Engineer: What is the target?

Analyst: It is an RES domain-containing protein from an unclassified Methylophaga, possibly just one domain of it. The site spans a helix, strands and loops.

Engineer: The target sequence is: MKDWNILMIEYEHVMTEKFLGYSMNEQHYRLSSVIREYDRETNTGITESGSRYTFLTPPGKLHPRAQTMYENFCKVKEVSIKLKYEF

The starting design, a 79-residue minibinder, is: NEEEEEEDEEEQIEIDIIMDAIEELTEDFERQAKKNPKAKKQLRMFKKKLKMLQRKKKKGKVSKRPALRFLFKLLDLLP

Computed backbone of the complex, before any changes:
């Protein structure tokens, strides 16, 4: 995954985190299930679904399609969404 | 009443955003489910519920909270 960040999502007092970025395997942007582990030293992540993610780049600026999805979610008042990493 | 009208228009915009996200993410889930028989079954059941929700939206009977619950259930199905 490249051009990615972590979404910090709060809805109904529940805070979760998800990977959002460009999947090279699918050649499409992708939003993950809830993050279980993220390891900066190995550049890998595991989600609650059991999926494993490998990151080619540090977290930062989102892919344009992923950025659009993030911005749209930010318009919904009941959901608080932030990007975990500055860039 | 101006606040109420402005809130109603804003709420409808937000409902449309939520519904569009549900539809887009359902397409993403469908692409991933092609390789997994268990996921295909979950998708089929989910799409049936999605069709009912879409019909309610056409009638103007979808509110934001049920739409968000539907969206977050879908988010839990993603890999």

How are substitutions judged?

Analyst: Structures and effects alike are inferred from computer predictions, not measured. Each trial is compared with the running best, initially the starting design.

Engineer: What does L75R do, in the binder's third helix?

Analyst: The predicted effect is negative. Leu75 packs on the target's Lys18 and Leu31, with a backbone hydrogen bond to Lys18. Arginine keeps only the Leu31 contact, perhaps because its charge sits poorly near lysine.

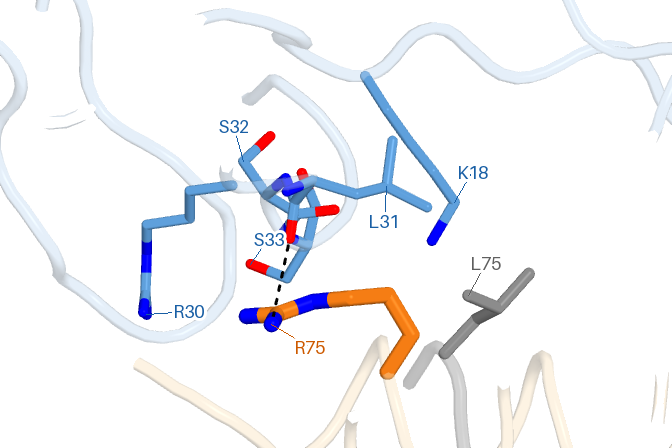
L75R near target Lys18 and Leu31, with the old side chain gray, the new one orange and target residues blue. Only one of the repeated predictions is pictured each time, with dashes for its possible hydrogen bonds; only those that persist from model to model count as bonds in the text.

Engineer: And E10Q/F72Y?

Analyst: Its predicted effect is positive, making it the running best. In the first helix, Gln10 gives up a salt bridge to target Lys77, and binder Glu14 forms one instead. Tyr72 keeps phenylalanine's packing on target Tyr11 but trades Ile9 and Val79 for Glu12, a polar neighbor that may suit its hydroxyl. Neither substitution can be credited alone.

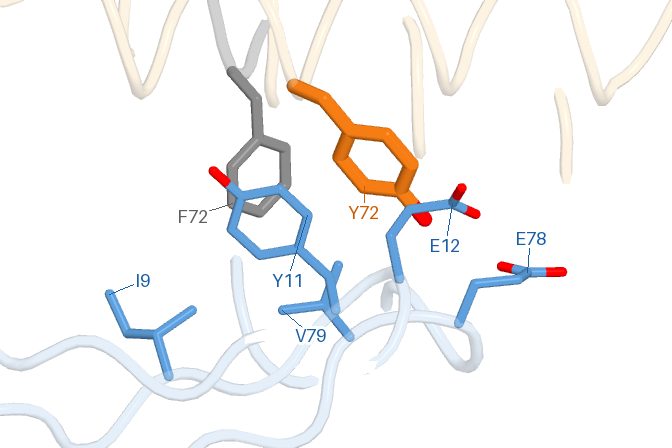
F72Y among target Ile9, Tyr11, Glu12 and Val79.

Engineer: With those carried forward, what about L78Q in the binder's tail loop?

Analyst: The predicted effect is negative. Leucine rests against target Leu31, whereas glutamine lies against Glu48, suggesting that a useful hydrophobic contact is lost.

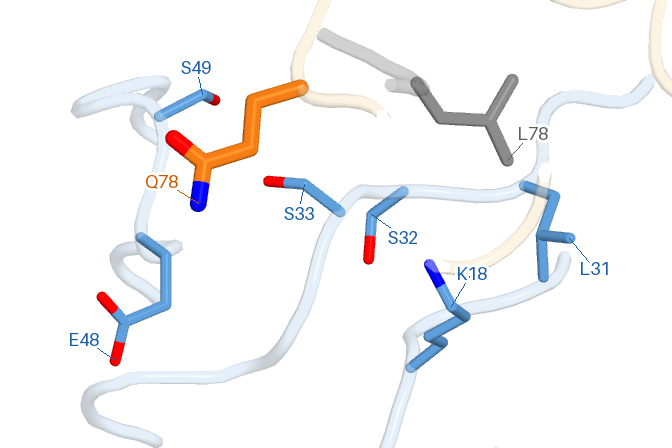
L78Q near target Leu31 and Glu48.

Engineer: How does R31E/L78M fare?

Analyst: It has a strongly negative predicted effect. Glu31, in the first helix, still touches target His28 but lacks arginine's hydrogen bond to it. Met78 only grazes the target's Leu31, and binder hydrogen bonds to Tyr29 and Arg30 also disappear. Either substitution could be responsible.

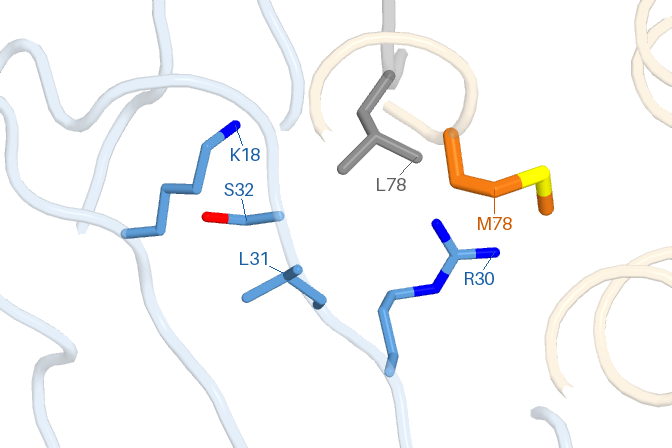
L78M beside target Leu31 and Ser32.

Engineer: What about K64L/L75H, both in the third helix?

Analyst: The predicted effect is strongly negative, and no reliable binding arrangement emerges. The pair removes Lys64's salt bridge with target Glu78 and replaces the leucine now nestled against target Tyr11, Lys18 and Phe73. Their separate costs are unknown.

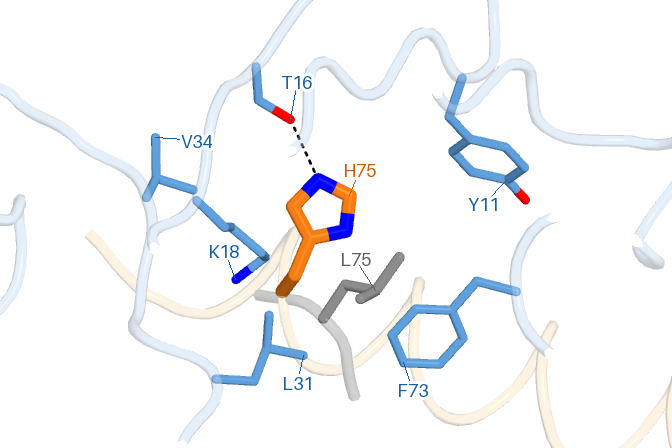
L75H with target Tyr11, Lys18 and Phe73.

Engineer: And D76N, in the same helix?

Analyst: A large negative effect is predicted. Asp76 hydrogen-bonds to target Tyr11, while asparagine finds no lasting contact. The two are similar in size, so the charged carboxylate is probably the better partner for the tyrosine hydroxyl.

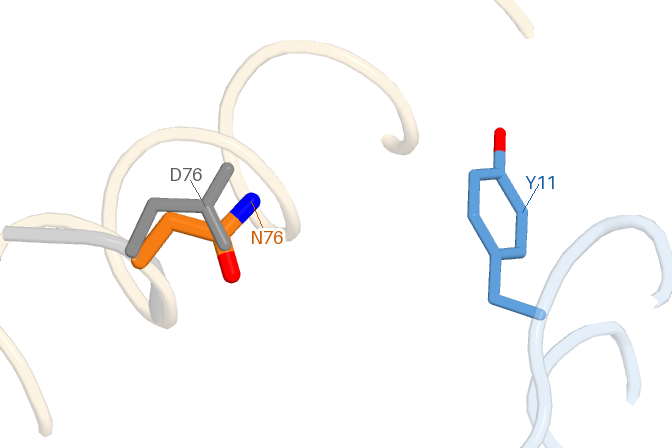
D76N beside target Tyr11.

Engineer: What happens with L75Y?

Analyst: The predicted effect is strongly negative. Tyrosine keeps target Phe73 but leaves Tyr11 and Lys18 for Leu31 and Met69, and the binder shifts. Taken with arginine and histidine, this suggests the spot prefers a compact aliphatic side chain.

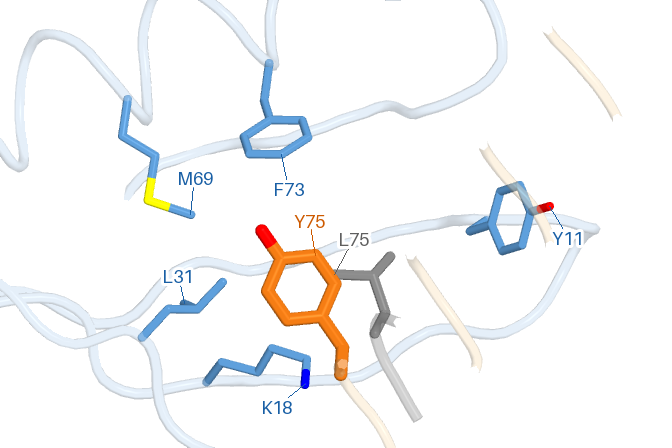
L75Y amid target Tyr11, Lys18, Leu31, Met69 and Phe73.

Engineer: How about Q32A/L68K?

Analyst: That pair is strongly negative in its predicted effect, with no dependable placement of the binder. Gln32, in the first helix, hydrogen-bonds to target Arg30 and the Leu31 backbone, which alanine's side chain cannot do. Leu68, in the third, packs on target Glu78. Lysine might seem a good match there, but the pairing hides its individual effect.

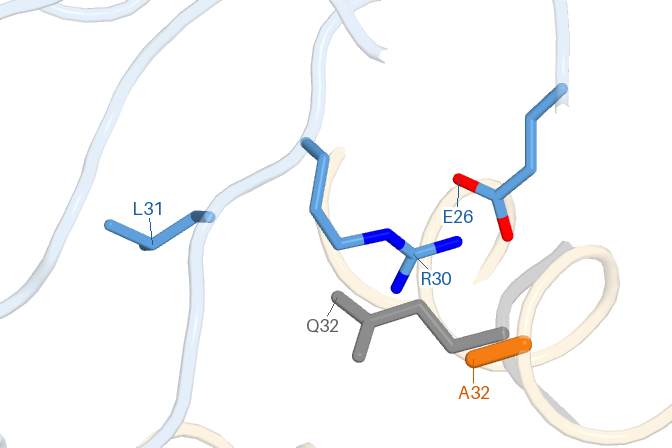
Q32A near target Arg30 and Leu31.

Engineer: What does Y72I do?

Analyst: Its predicted effect is negative. Isoleucine retains target Tyr11 but loses Glu12, and binder Leu75 also parts from Tyr11. The longer aromatic side chain probably covers this patch better.

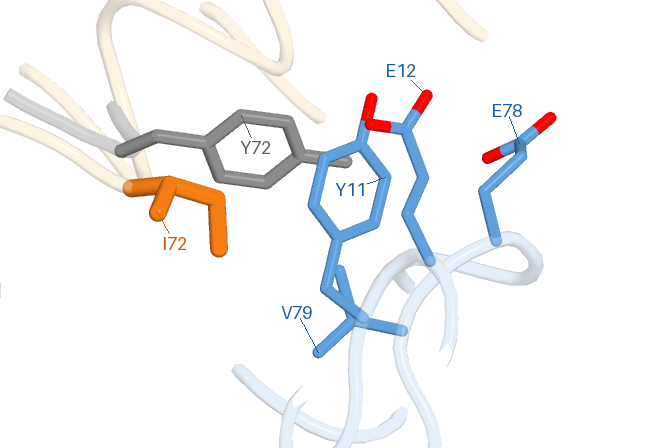
Y72I beside target Tyr11 and Glu12.

Engineer: And E24K/R31E, in the first helix?

Analyst: These charge reversals have a negative predicted effect. Glu24 hydrogen-bonds to target Tyr29 and packs on it and Met69, whereas lysine merely brushes Asn72. Glu31 again lacks the hydrogen bond to target His28. Both losses may contribute.

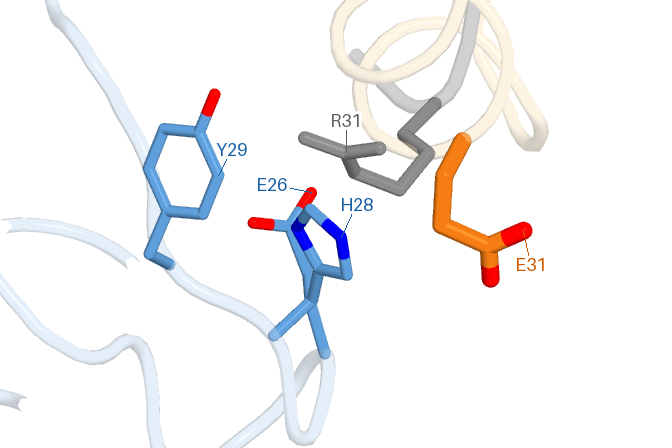
R31E near target Glu26, His28 and Tyr29.

Engineer: What about A21V, in that helix too?

Analyst: The predicted effect is positive, and this becomes the running best. Alanine hardly reaches target Val76, while valine packs against Asn72 and Phe73 on the target's helix. Its extra methyl groups plausibly fill spare space. Binder Glu24 also gains a backbone hydrogen bond to target Tyr29.

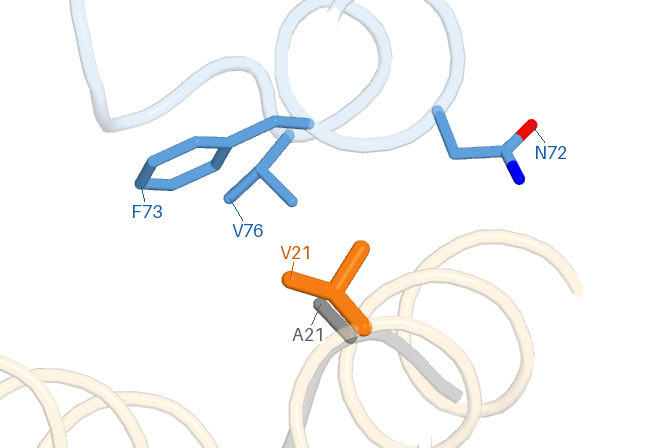
A21V facing target Asn72, Phe73 and Val76.

Engineer: With Val21 carried forward, how does E24Y/D28Q fare?

Analyst: Here the predicted effect is negative. Tyr24 gains a hydrogen bond to target Asn72 but loses the side-chain one to Tyr29. Gln28 moves its packing from target Tyr29 to Arg30 and Leu31, and binder Gln32 loses its hydrogen bonds to those same residues.

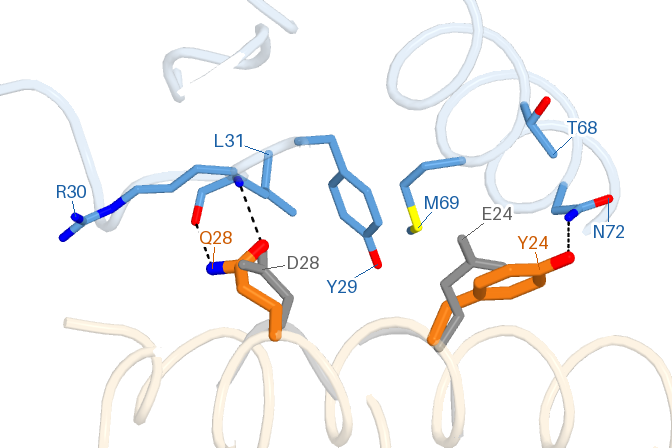
E24Y/D28Q with target Tyr29, Arg30, Leu31, Met69 and Asn72.

Engineer: And D28Q alone?

Analyst: Its predicted effect is negative too, even though it removes a like charge near target Glu26. Glutamine again leaves target Tyr29, and binder Gln32 loses its hydrogen bond to the target's Leu31 backbone. The shorter aspartate may leave its neighbor more room.

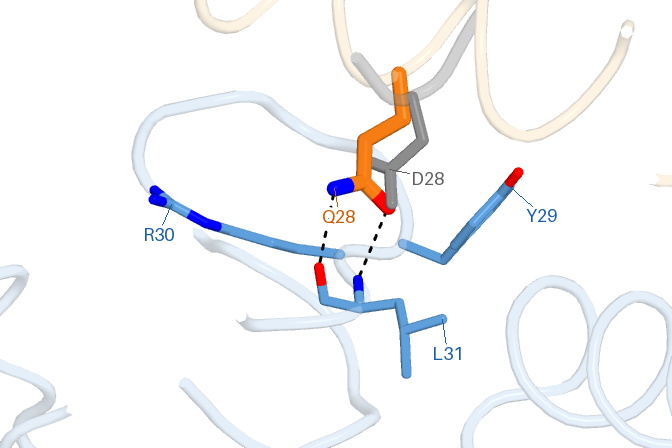
D28Q beside target Tyr29, Arg30 and Leu31.

Engineer: What does E14W/Y72R do?

Analyst: The prediction is a large negative effect. Trp14 forfeits the salt bridge with target Lys77 and scarcely meets Glu78. Arg72 only skims target Tyr11 and Val14, where tyrosine packs on Tyr11 and Glu12. Contacts thin out on both helices, so the cause cannot be narrowed to either.

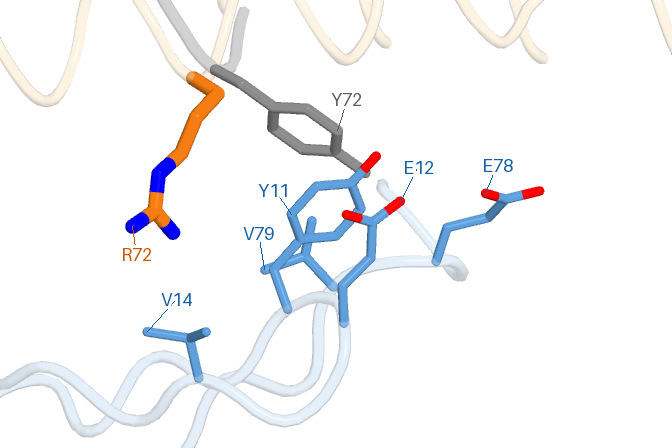
Y72R near target Tyr11, Glu12 and Val14.

Engineer: How about L71M, in the third helix?

Analyst: The predicted effect is negative. Methionine keeps leucine's contact with target Val76 and adds Phe73, so the contacts do not explain the result.

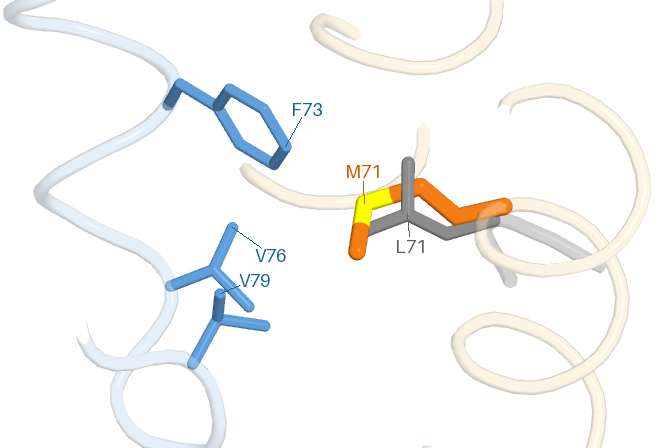
L71M against target Phe73 and Val76.

Engineer: And E24Y by itself?

Analyst: It has a strongly negative predicted effect. Tyrosine still packs on target Tyr29 and Met69 but exchanges its hydrogen bonds with Tyr29 for one to the Arg65 backbone. Every replacement tried here loses glutamate's side-chain bond to Tyr29, which suggests that bond matters. The penalty is milder alongside D28Q, so these effects do not simply add.

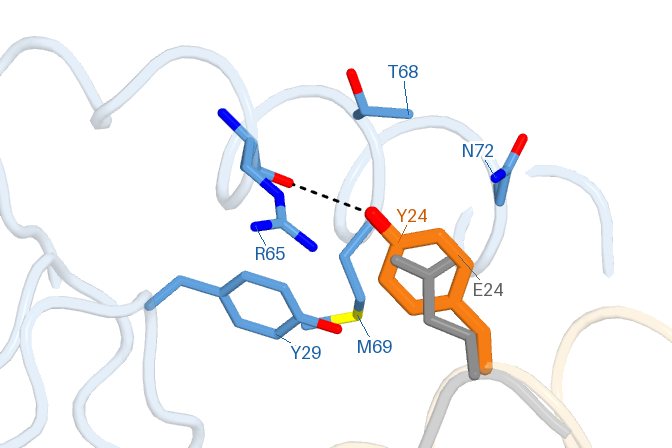
E24Y among target Tyr29, Arg65 and Met69.

Engineer: What happens with I17W, in the first helix?

Analyst: The predicted effect is neutral, so Ile17 stays. Both side chains pack on target Lys75, and the larger ring finds no new partner.

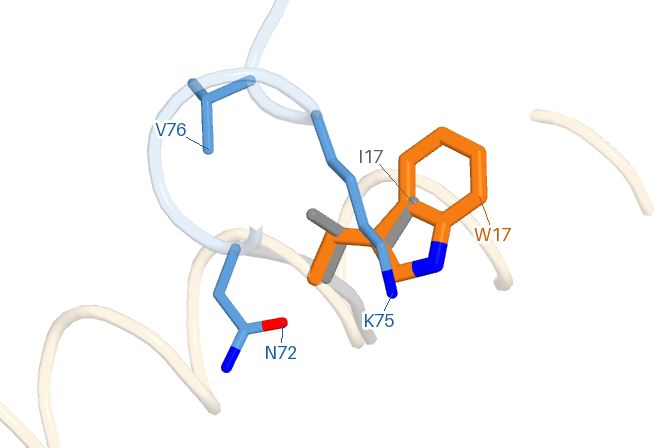
I17W beside target Lys75.

Engineer: And L25D, further along that helix?

Analyst: Its predicted effect is strongly negative. Leu25 packs on target Leu31 and Met69, while aspartate touches Phe73 instead and the binder changes position. A charge is probably costly on this hydrophobic surface.

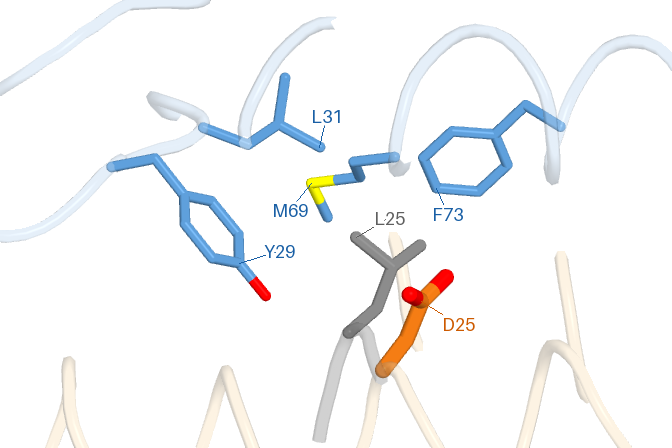
L25D with target Leu31, Met69 and Phe73.

Engineer: Which design is best overall?

Analyst: The one carrying E10Q/A21V/F72Y. Its predicted effect relative to the start is strongly positive, and its interface is modelled with confidence.

Its sequence is: NEEEEEEDEQEQIEIDIIMDVIEELTEDFERQAKKNPKAKKQLRMFKKKLKMLQRKKKKGKVSKRPALRFLYKLLDLLP

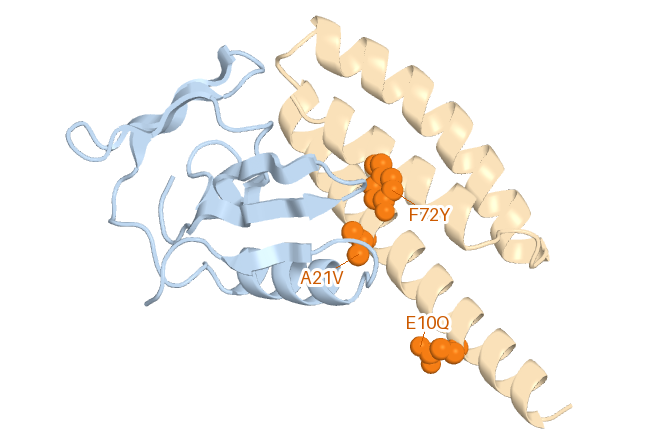
The final complex, with the target pale blue, the binder pale orange and the side chains changed by E10Q/A21V/F72Y as orange spheres.

Engineer: What does this target want from a binder?

Analyst: The predictions favor modestly sized aliphatic side chains over the target's Leu31, Met69, Phe73 and Val76, namely valine at binder position 21 and leucines at 25, 71, 75 and 78. Around them, they favor Glu24 and Asp28 against target Tyr29, and Asp76 and an aromatic residue at 72 against target Tyr11.

Binder Glu14, Arg31, Gln32 and Lys64 make polar links to target Lys77, His28, Arg30 and Glu78, respectively, though they were changed only in pairs. Position 17 tolerates extra bulk. The predictions argue against charge at 25 or 75, tyrosine at 24 or 75, and swapping the aspartates at 28 and 76 for amides.